Our target is a transcriptional regulator of the AsnC family from Actinomycetes, or possibly just one domain of it. The site we are looking at combines a helical stretch, neighbouring strands and the loops around them, with greasy and polar side chains side by side.

Here is the target's sequence: MAEALGIAPSTCLERVRALRQRGILTGFHADVDLAAIGRGLQAMIAVRVRPPTRSVIEAFRDFVERMPEVVSVFVLTGPDDFLIHVAVRDTDHLHAVVLDKLTKRPELADVRTSIVFDHRRKRVVRPS

And here is our starting design, an 89-residue minibinder: SNDPGYKYVVLVDENGNELTIPAESAARSIARAIEAARKLGDEEALKRLLEIRAKVEAQSGKERVVLAAKDFMIAHNVRVKLARAKAAQ

Folding the sequences together gives this model.
């Protein structure tokens, strides 16, 4: 990064540290090729829980976050409480995640699964 | 057992997006869904799933065997319906 900007390496590190201290840069992440790690099938799973109390929502979120198949979890307003992005090996693995893990939860009121055919993620997000 | 002339099924949605899966996986999902529809007594789902299975089997021997993504998801959803019914008991 510093060479592309014409800045000495120590100055680049100082600028990264300043962004972190200001809370603008919260971490460093690598993009993972899901197919390369044997998890090339993605799905989005919409879930509604009942009752939708803080404790039930927090417990369900914690459960989902611990599942190895889960890439990310969104807590939503509207008709669903969660949108869960999973990456699995194949459709049999997807069925197992939904049928054997999610539907076993007593708080599960509704579940809807969608296979992801295409997922494009922008690496650069501009401030508005 | 015998090779039906295809090893893969292509899931296609209405926009032309494709996902290739093993034929055995598609057949297993449909078979499990048929079992689930019978256990539920859901005659409409059963009729629909038998038609879906017949559409796939009619393509046996073709180089490209296609299944509508929505039909695959019907099979998945019937299995989910049974699992939820059992969990509620």
């Amino acid at each position: 990064m510093a060479e592309a900007l014409g800045i000495a390496p120590s100055t680049c590190l100082e600028r990264v540290r300043a962004l972190r201290q200001r809370g603008i840069l919260t971490g460093f992440h690598a993009d993972v090729d899901l197919a390369a790690i044997g998890r090339g099938l993605q799905a989005m799973i919409a879930v509604r829980v009942r009752p939708p109390t803080r404790s039930v929502i927090e417990a369900f979120r914690d459960f989902v976050e611990r599942m190895p198949e889960v890439v990310s979890v969104f807590v939503l307003t509207g008709p669903d409480d969660f949108l869960i992005h999973v990456a699995v090996r194949d459709t049999d693995h997807l069925h197992a995640v939904v049928l054997d893990k999610l539907t076993k939860r007593p708080e599960l009121a509704d579940v809807r699964t969608s296979i992801v055919f295409d997922h494009r993620r922008k690496r650069v997000v501009r401030p508005s | 057992s015998n090779d039906p002339g295809y090893k893969y099924v292509v899931l296609v949605d209405e926009n032309g997006n494709e996902l290739t899966i093993p034929a055995e996986s598609a057949a297993r999902s449909i078979a499990r869904a048929i079992e689930a529809a019978r256990k539920l007594g859901d005659e409409e789902a059963l009729k629909r799933l038998l038609e879906i299975r017949a559409k796939v089997e009619a393509q046996s021997g073709k180089e490209r065997v296609v299944l509508a993504a929505k039909d695959f998801m019907i099979a998945h959803n019937v299995r989910v319906k049974l699992a939820r019914a059992k969990a509620a008991q």

Every structure you will hear about is a model, and every effect on binding is a prediction from those models, with nothing measured.

At the outset, the binder's first two strands lie against target L41, T91 and F117. Its first helix makes polar contacts with target D92 and H95, and its third helix runs from target F117 and I115, past H95 and L99, to T103 and D110. All swaps are in the binder, and we compare each mutant with the best design so far, which I'll call the parent.

We begin with L11Q, F72W and A83K, which in silico should lower affinity for the target sharply. Q11, in the first strand, reaches target D118, where the leucine only grazed I115 and F117. In the third helix, W72 keeps the phenylalanine's contacts with target T91, H95 and I115 and adds L94, while K83 adds L99 and a salt bridge to target D100. That sounds attractive, but the whole binder shifts, and its L19 and R84 slip off target L41 and T103, respectively. Perhaps the added bulk doesn't fit, though we can't single out one swap.

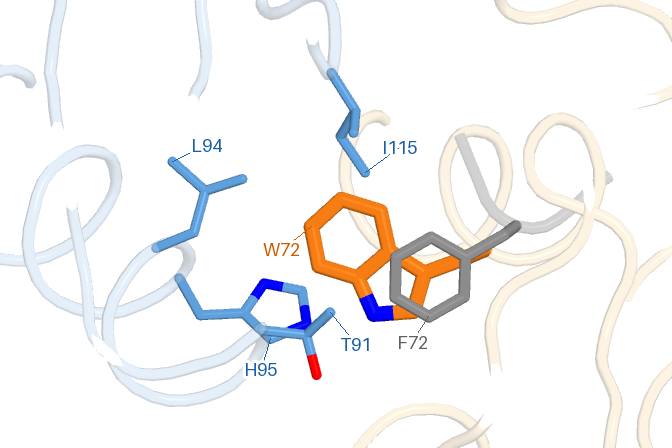
F72W beside target T91, L94, H95 and I115, with the old side chain in gray, the new one in orange and target residues in blue. Throughout, dashed lines are the polar contacts of just the one model drawn; the text goes by what most predictions agree on, which may be fewer bonds.

The mutant with L19A, S25R and A87G falls far short of the parent in predicted binding. It has no dependable placement on the target, so we can reason only from the old contacts. Binder L19, in the second strand, covered target L41 and F117, and alanine has much less surface to offer. S25, in the first helix, hydrogen-bonded to target D92; arginine suits that charge but is far longer. A87 only brushed target T103, though glycine there could loosen the third helix.

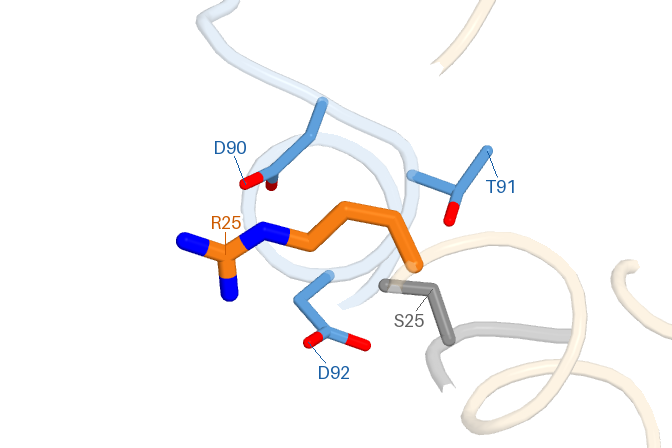
S25R, shown with target D90, T91 and D92.

What happens to predicted binding with R84L alone? It goes up. The arginine, late in the third helix, touched target T103, hydrogen-bonded to the backbone of A109 and formed a salt bridge with D110. Leucine gives up those polar links, keeps T103 and settles against target L108. Elsewhere, binder L19 gains target I115, while binder I21 loses T91 and R79 loses its hydrogen bond to H95. My inference is that covering a greasy loop residue is worth more here than polar bonds that compete with water. R84L goes into the parent.

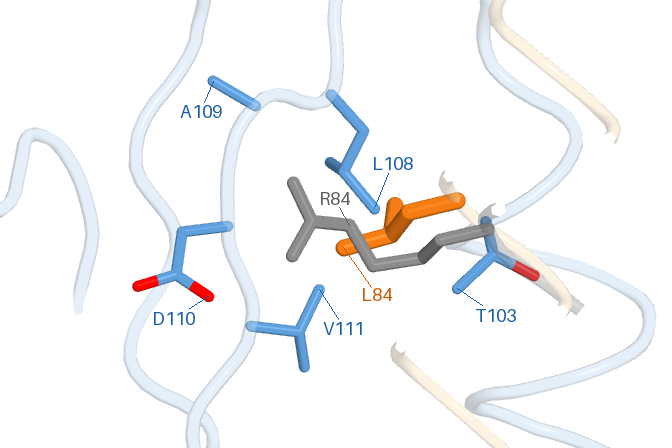
R84L among target T103, L108, A109, D110 and V111.

Next come D13Y, H76S and A87S, which in silico should weaken binding greatly. The model can't settle on how this mutant docks. Binder D13 rested on target F117, and A87 hardly reached T103. H76, in the middle of the third helix, did much more, hydrogen-bonding to target H95 and T113 and pressing against V98. Serine is probably too short for that job, which makes it a suspect, although the swaps aren't separated.

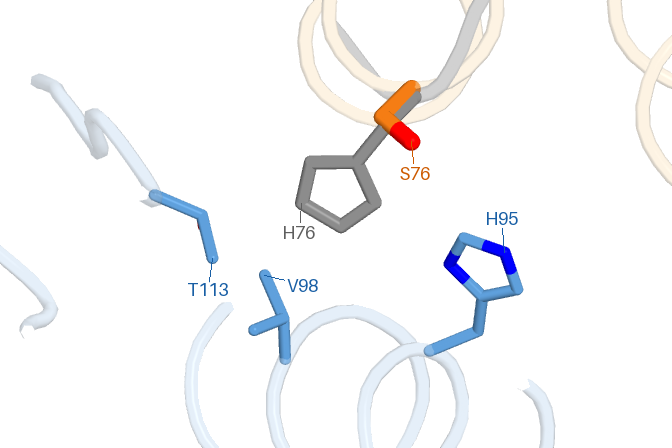
H76S with target H95, V98 and T113, the mutant laid onto the parent's pose.

With N17V, H76Q and R79W, modelled binding badly underperforms the parent, again without a trustworthy complex. Binder N17, in the second strand, lay against target F117, and R79, in the third helix, against H95 and L99. Glutamine at 76 can still make hydrogen bonds, but it lacks histidine's flat ring, and a rigid tryptophan one turn along could crowd the same patch.

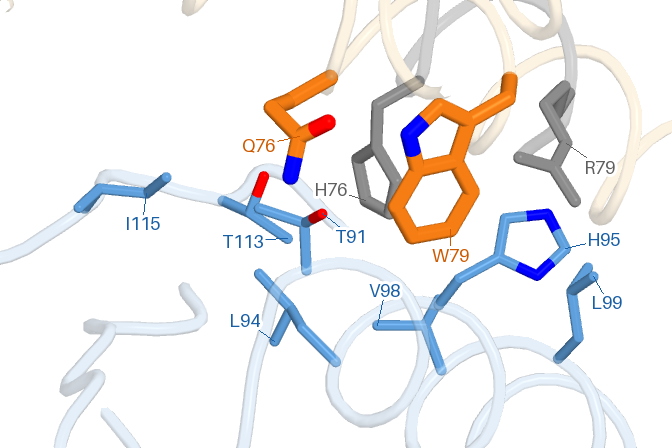
H76Q and R79W near target H95, V98, L99 and T113.

Now take E18K, L19V and A69H. Predicted binding goes down a long way, and no reliable arrangement emerges. Binder E18 was only at the fringe of target F117, but L19 lay on L41 and I115, and A69, in the third helix, sat against F117. Valine shortens one hydrophobic contact and histidine puts a polar ring into another, so either could spoil the fit, quite apart from the charge reversal at 18.

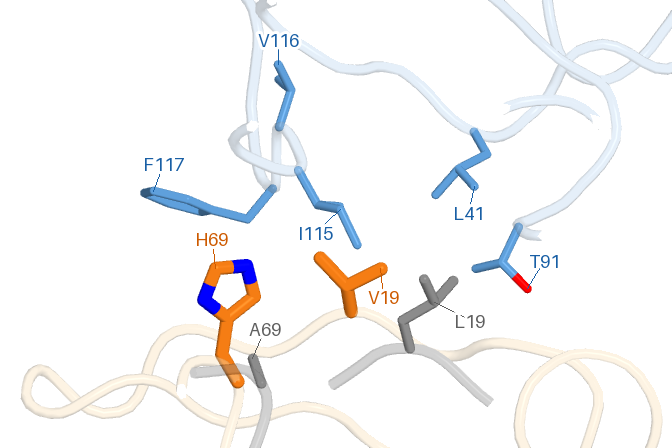
L19V and A69H around target L41, I115 and F117.

In silico, D13E, L19F and A69I together should cost a great deal of affinity. This time we do have contacts to read. Binder E13 drifts to the edge of target F117, I69 still touches that ring, and F19 spreads over target L41, T91, I115 and F117, a wider reach than the leucine had. The contacts don't explain so large a loss, and they remind us that touching more needn't mean fitting better.

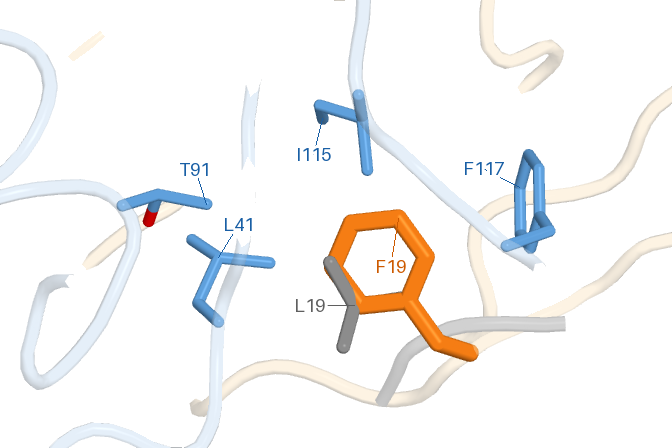
L19F against target L41, T91, I115 and F117.

The mutant carrying L11A, N17D and F72L trails the parent by a wide margin in computed binding. Binder A11 now meets target F117, while D17 nearly lets go of it. More strikingly, F72 spanned target T91, H95 and I115, and leucine holds none of them steadily. Binder I21 and S25 pick up target T91, but L84 comes off L108. Losing the central aromatic ring is a plausible cause, though it isn't tested alone.

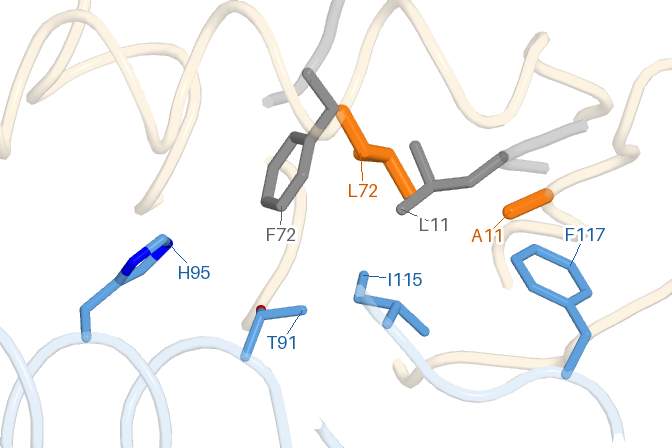
F72L and L11A with target T91, H95, I115 and F117.

What about R79I? Predicted binding goes down. Arginine's long side chain lay along both target H95 and L99, and isoleucine reaches only L99. Binder F72 also loses H95, and L84 loses L108. So trading arginine for something greasy is no general recipe; here its length seems to help seat the helix.

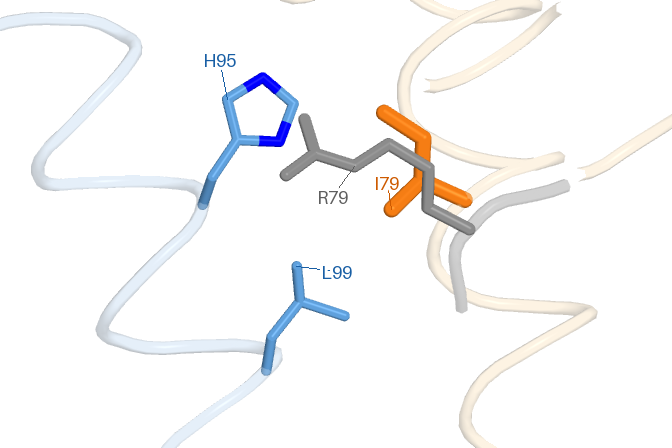
R79I beside target H95 and L99.

Then we have N17W, I74F and A87L, which in silico should raise affinity. Tryptophan at 17 keeps target F117 and extends to D118. At the other end of the interface, where alanine scarcely met T103, L87 nestles into the target loop at R105, P106 and L108. Position 74 makes no lasting contact with the target either way. Some packing is lost, at binder H76, V80 and L84. Covering more surface at both ends may be what pays, but the credit belongs to the set, and all three swaps join the parent.

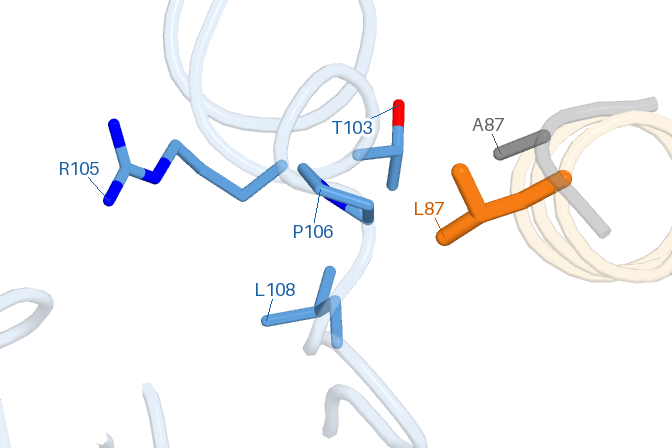
A87L with target T103, R105, P106 and L108.

The V80I mutant underperforms this new parent in predicted binding. Valine, in the third helix, only skimmed target V98, L99 and V111. Isoleucine makes firmer contact with V98 and V111, and binder H76 regains its packing against T113. Those contacts don't account for the drop; possibly the extra carbon is more than the space comfortably takes.

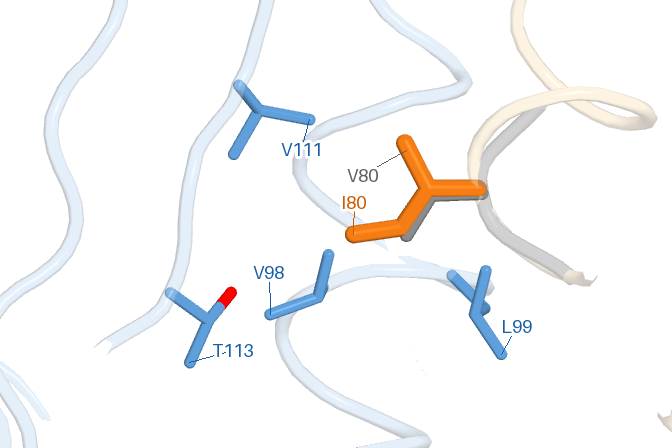
V80I facing target V98, L99, V111 and T113.

With D13F, what happens to modelled binding is that it falls. In the first strand, aspartate touched target F117, and phenylalanine touches both F117 and I115. But binder L19, F72 and M73 all lose their hold on I115. The new ring appears to displace neighbours that were already covering that residue.

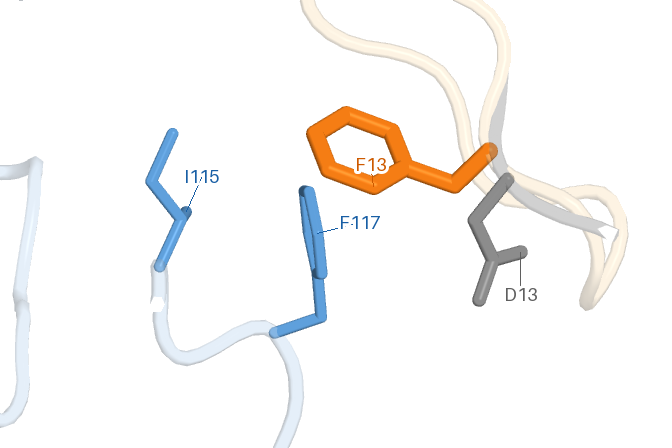
D13F next to target I115 and F117.

In silico, F72L, H76R and L84F should reduce affinity severely, and the model finds no convincing way to seat this mutant. All three are third-helix contact positions: F72 lay on target T91, H95 and I115, H76 bonded to H95 and T113, and L84 met L108. Every mutant so far that alters 72 or 76 is predicted to do far worse, which suggests both are anchors, although other swaps always came along.

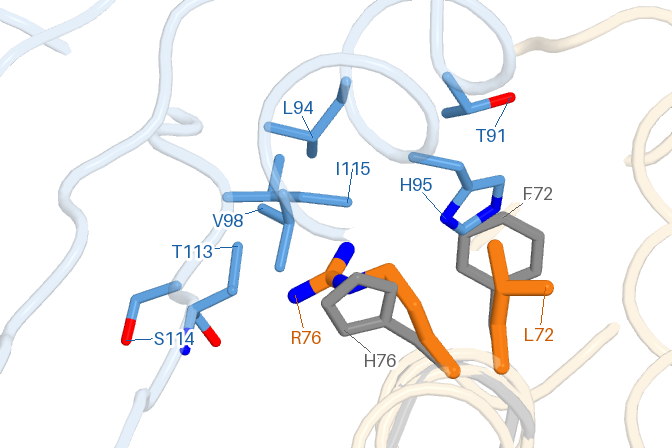
H76R and F72L near target T91, H95, V98, T113 and I115, the mutant laid onto the parent's pose.

The S29N mutant outperforms the parent in computed binding. Serine, in the first helix, hydrogen-bonded to target H95; asparagine leans against that histidine instead, and binder V80 gains contact with target V111. I would infer that the slightly larger amide fits the ring better while staying polar. We carry S29N forward.

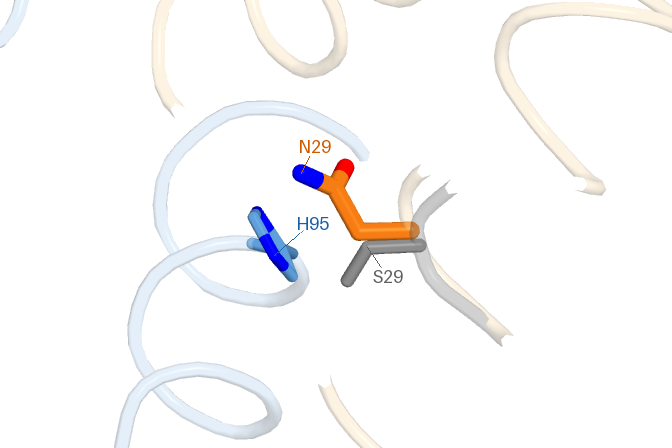
S29N beside target H95.

And what happens with E18Q, A83Y and L87F? Predicted binding goes down. Position 18 stays marginal to target F117. Y83 adds target L99 to the alanine's contact with T103, while F87 leaves L108 for K104. Binder V80 trades target V111 for L99, and L84 regains T103. The two rings may be pulling this end of the helix away from its hydrophobic partners, though we can't apportion the effect.

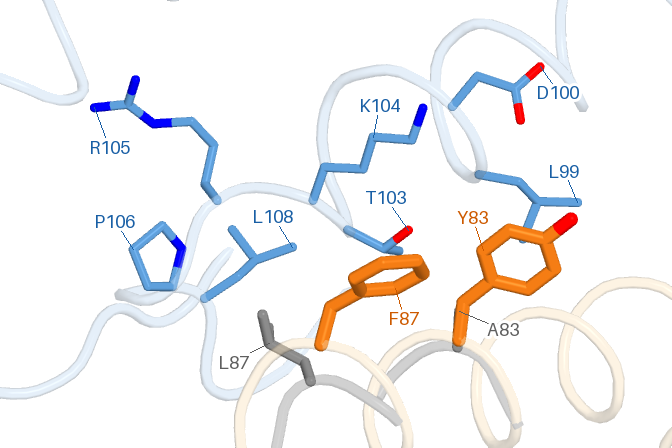
L87F and A83Y with target L99, T103, K104 and L108.

In silico, S25N should leave affinity essentially unchanged. Serine's hydrogen bond to target D92 gives way to simple contact from asparagine, so that particular bond seems dispensable as long as a modest polar residue sits there. The parent keeps its serine.

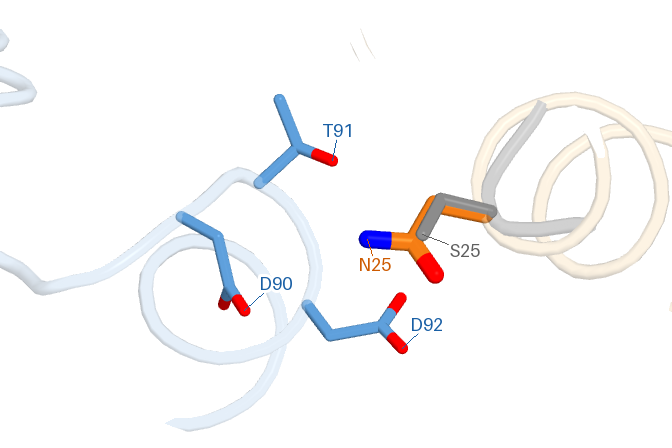
S25N near target D90, T91 and D92.

That leaves our best design, which carries N17W, S29N, I74F, R84L and A87L. It is predicted to bind far better than the starting design, and its interface is modelled with confidence.

Its sequence is: SNDPGYKYVVLVDENGWELTIPAESAARNIARAIEAARKLGDEEALKRLLEIRAKVEAQSGKERVVLAAKDFMFAHNVRVKLALAKLAQ

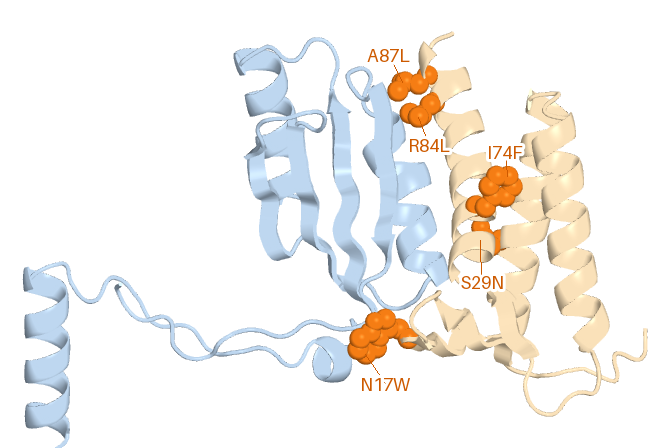
The whole final complex, with the target in pale blue, the binder in pale orange and the side chains that differ from the start as orange spheres.

So what does this target want from a binder? The predictions favor a third helix that holds the region around target H95 with phenylalanine at 72, histidine at 76 and a long arginine at 79, helped by asparagine at 29 from the first helix. Nearby, a modest polar residue at binder 25 and arginine at 28 face target D92. On one flank, target L41, I115 and F117 are covered by binder L19, A69 and M73, with aspartate at 13 and tryptophan at 17. On the other, the models favor leucine at 84 against target L108, even at the price of a salt bridge, along with valine at 80 and alanine at 83. Leucine at 87 meets the same loop, though it and W17 have support only as part of a group.

They disfavor replacing the rings at 72 and 76 or resizing L19, with the caution that those swaps never came alone. They also disfavor shortening R79, and adding bulk at 13 or 80, and possibly at 83. Above all, the predictions suggest judging a new contact by what it does to the ones you already have.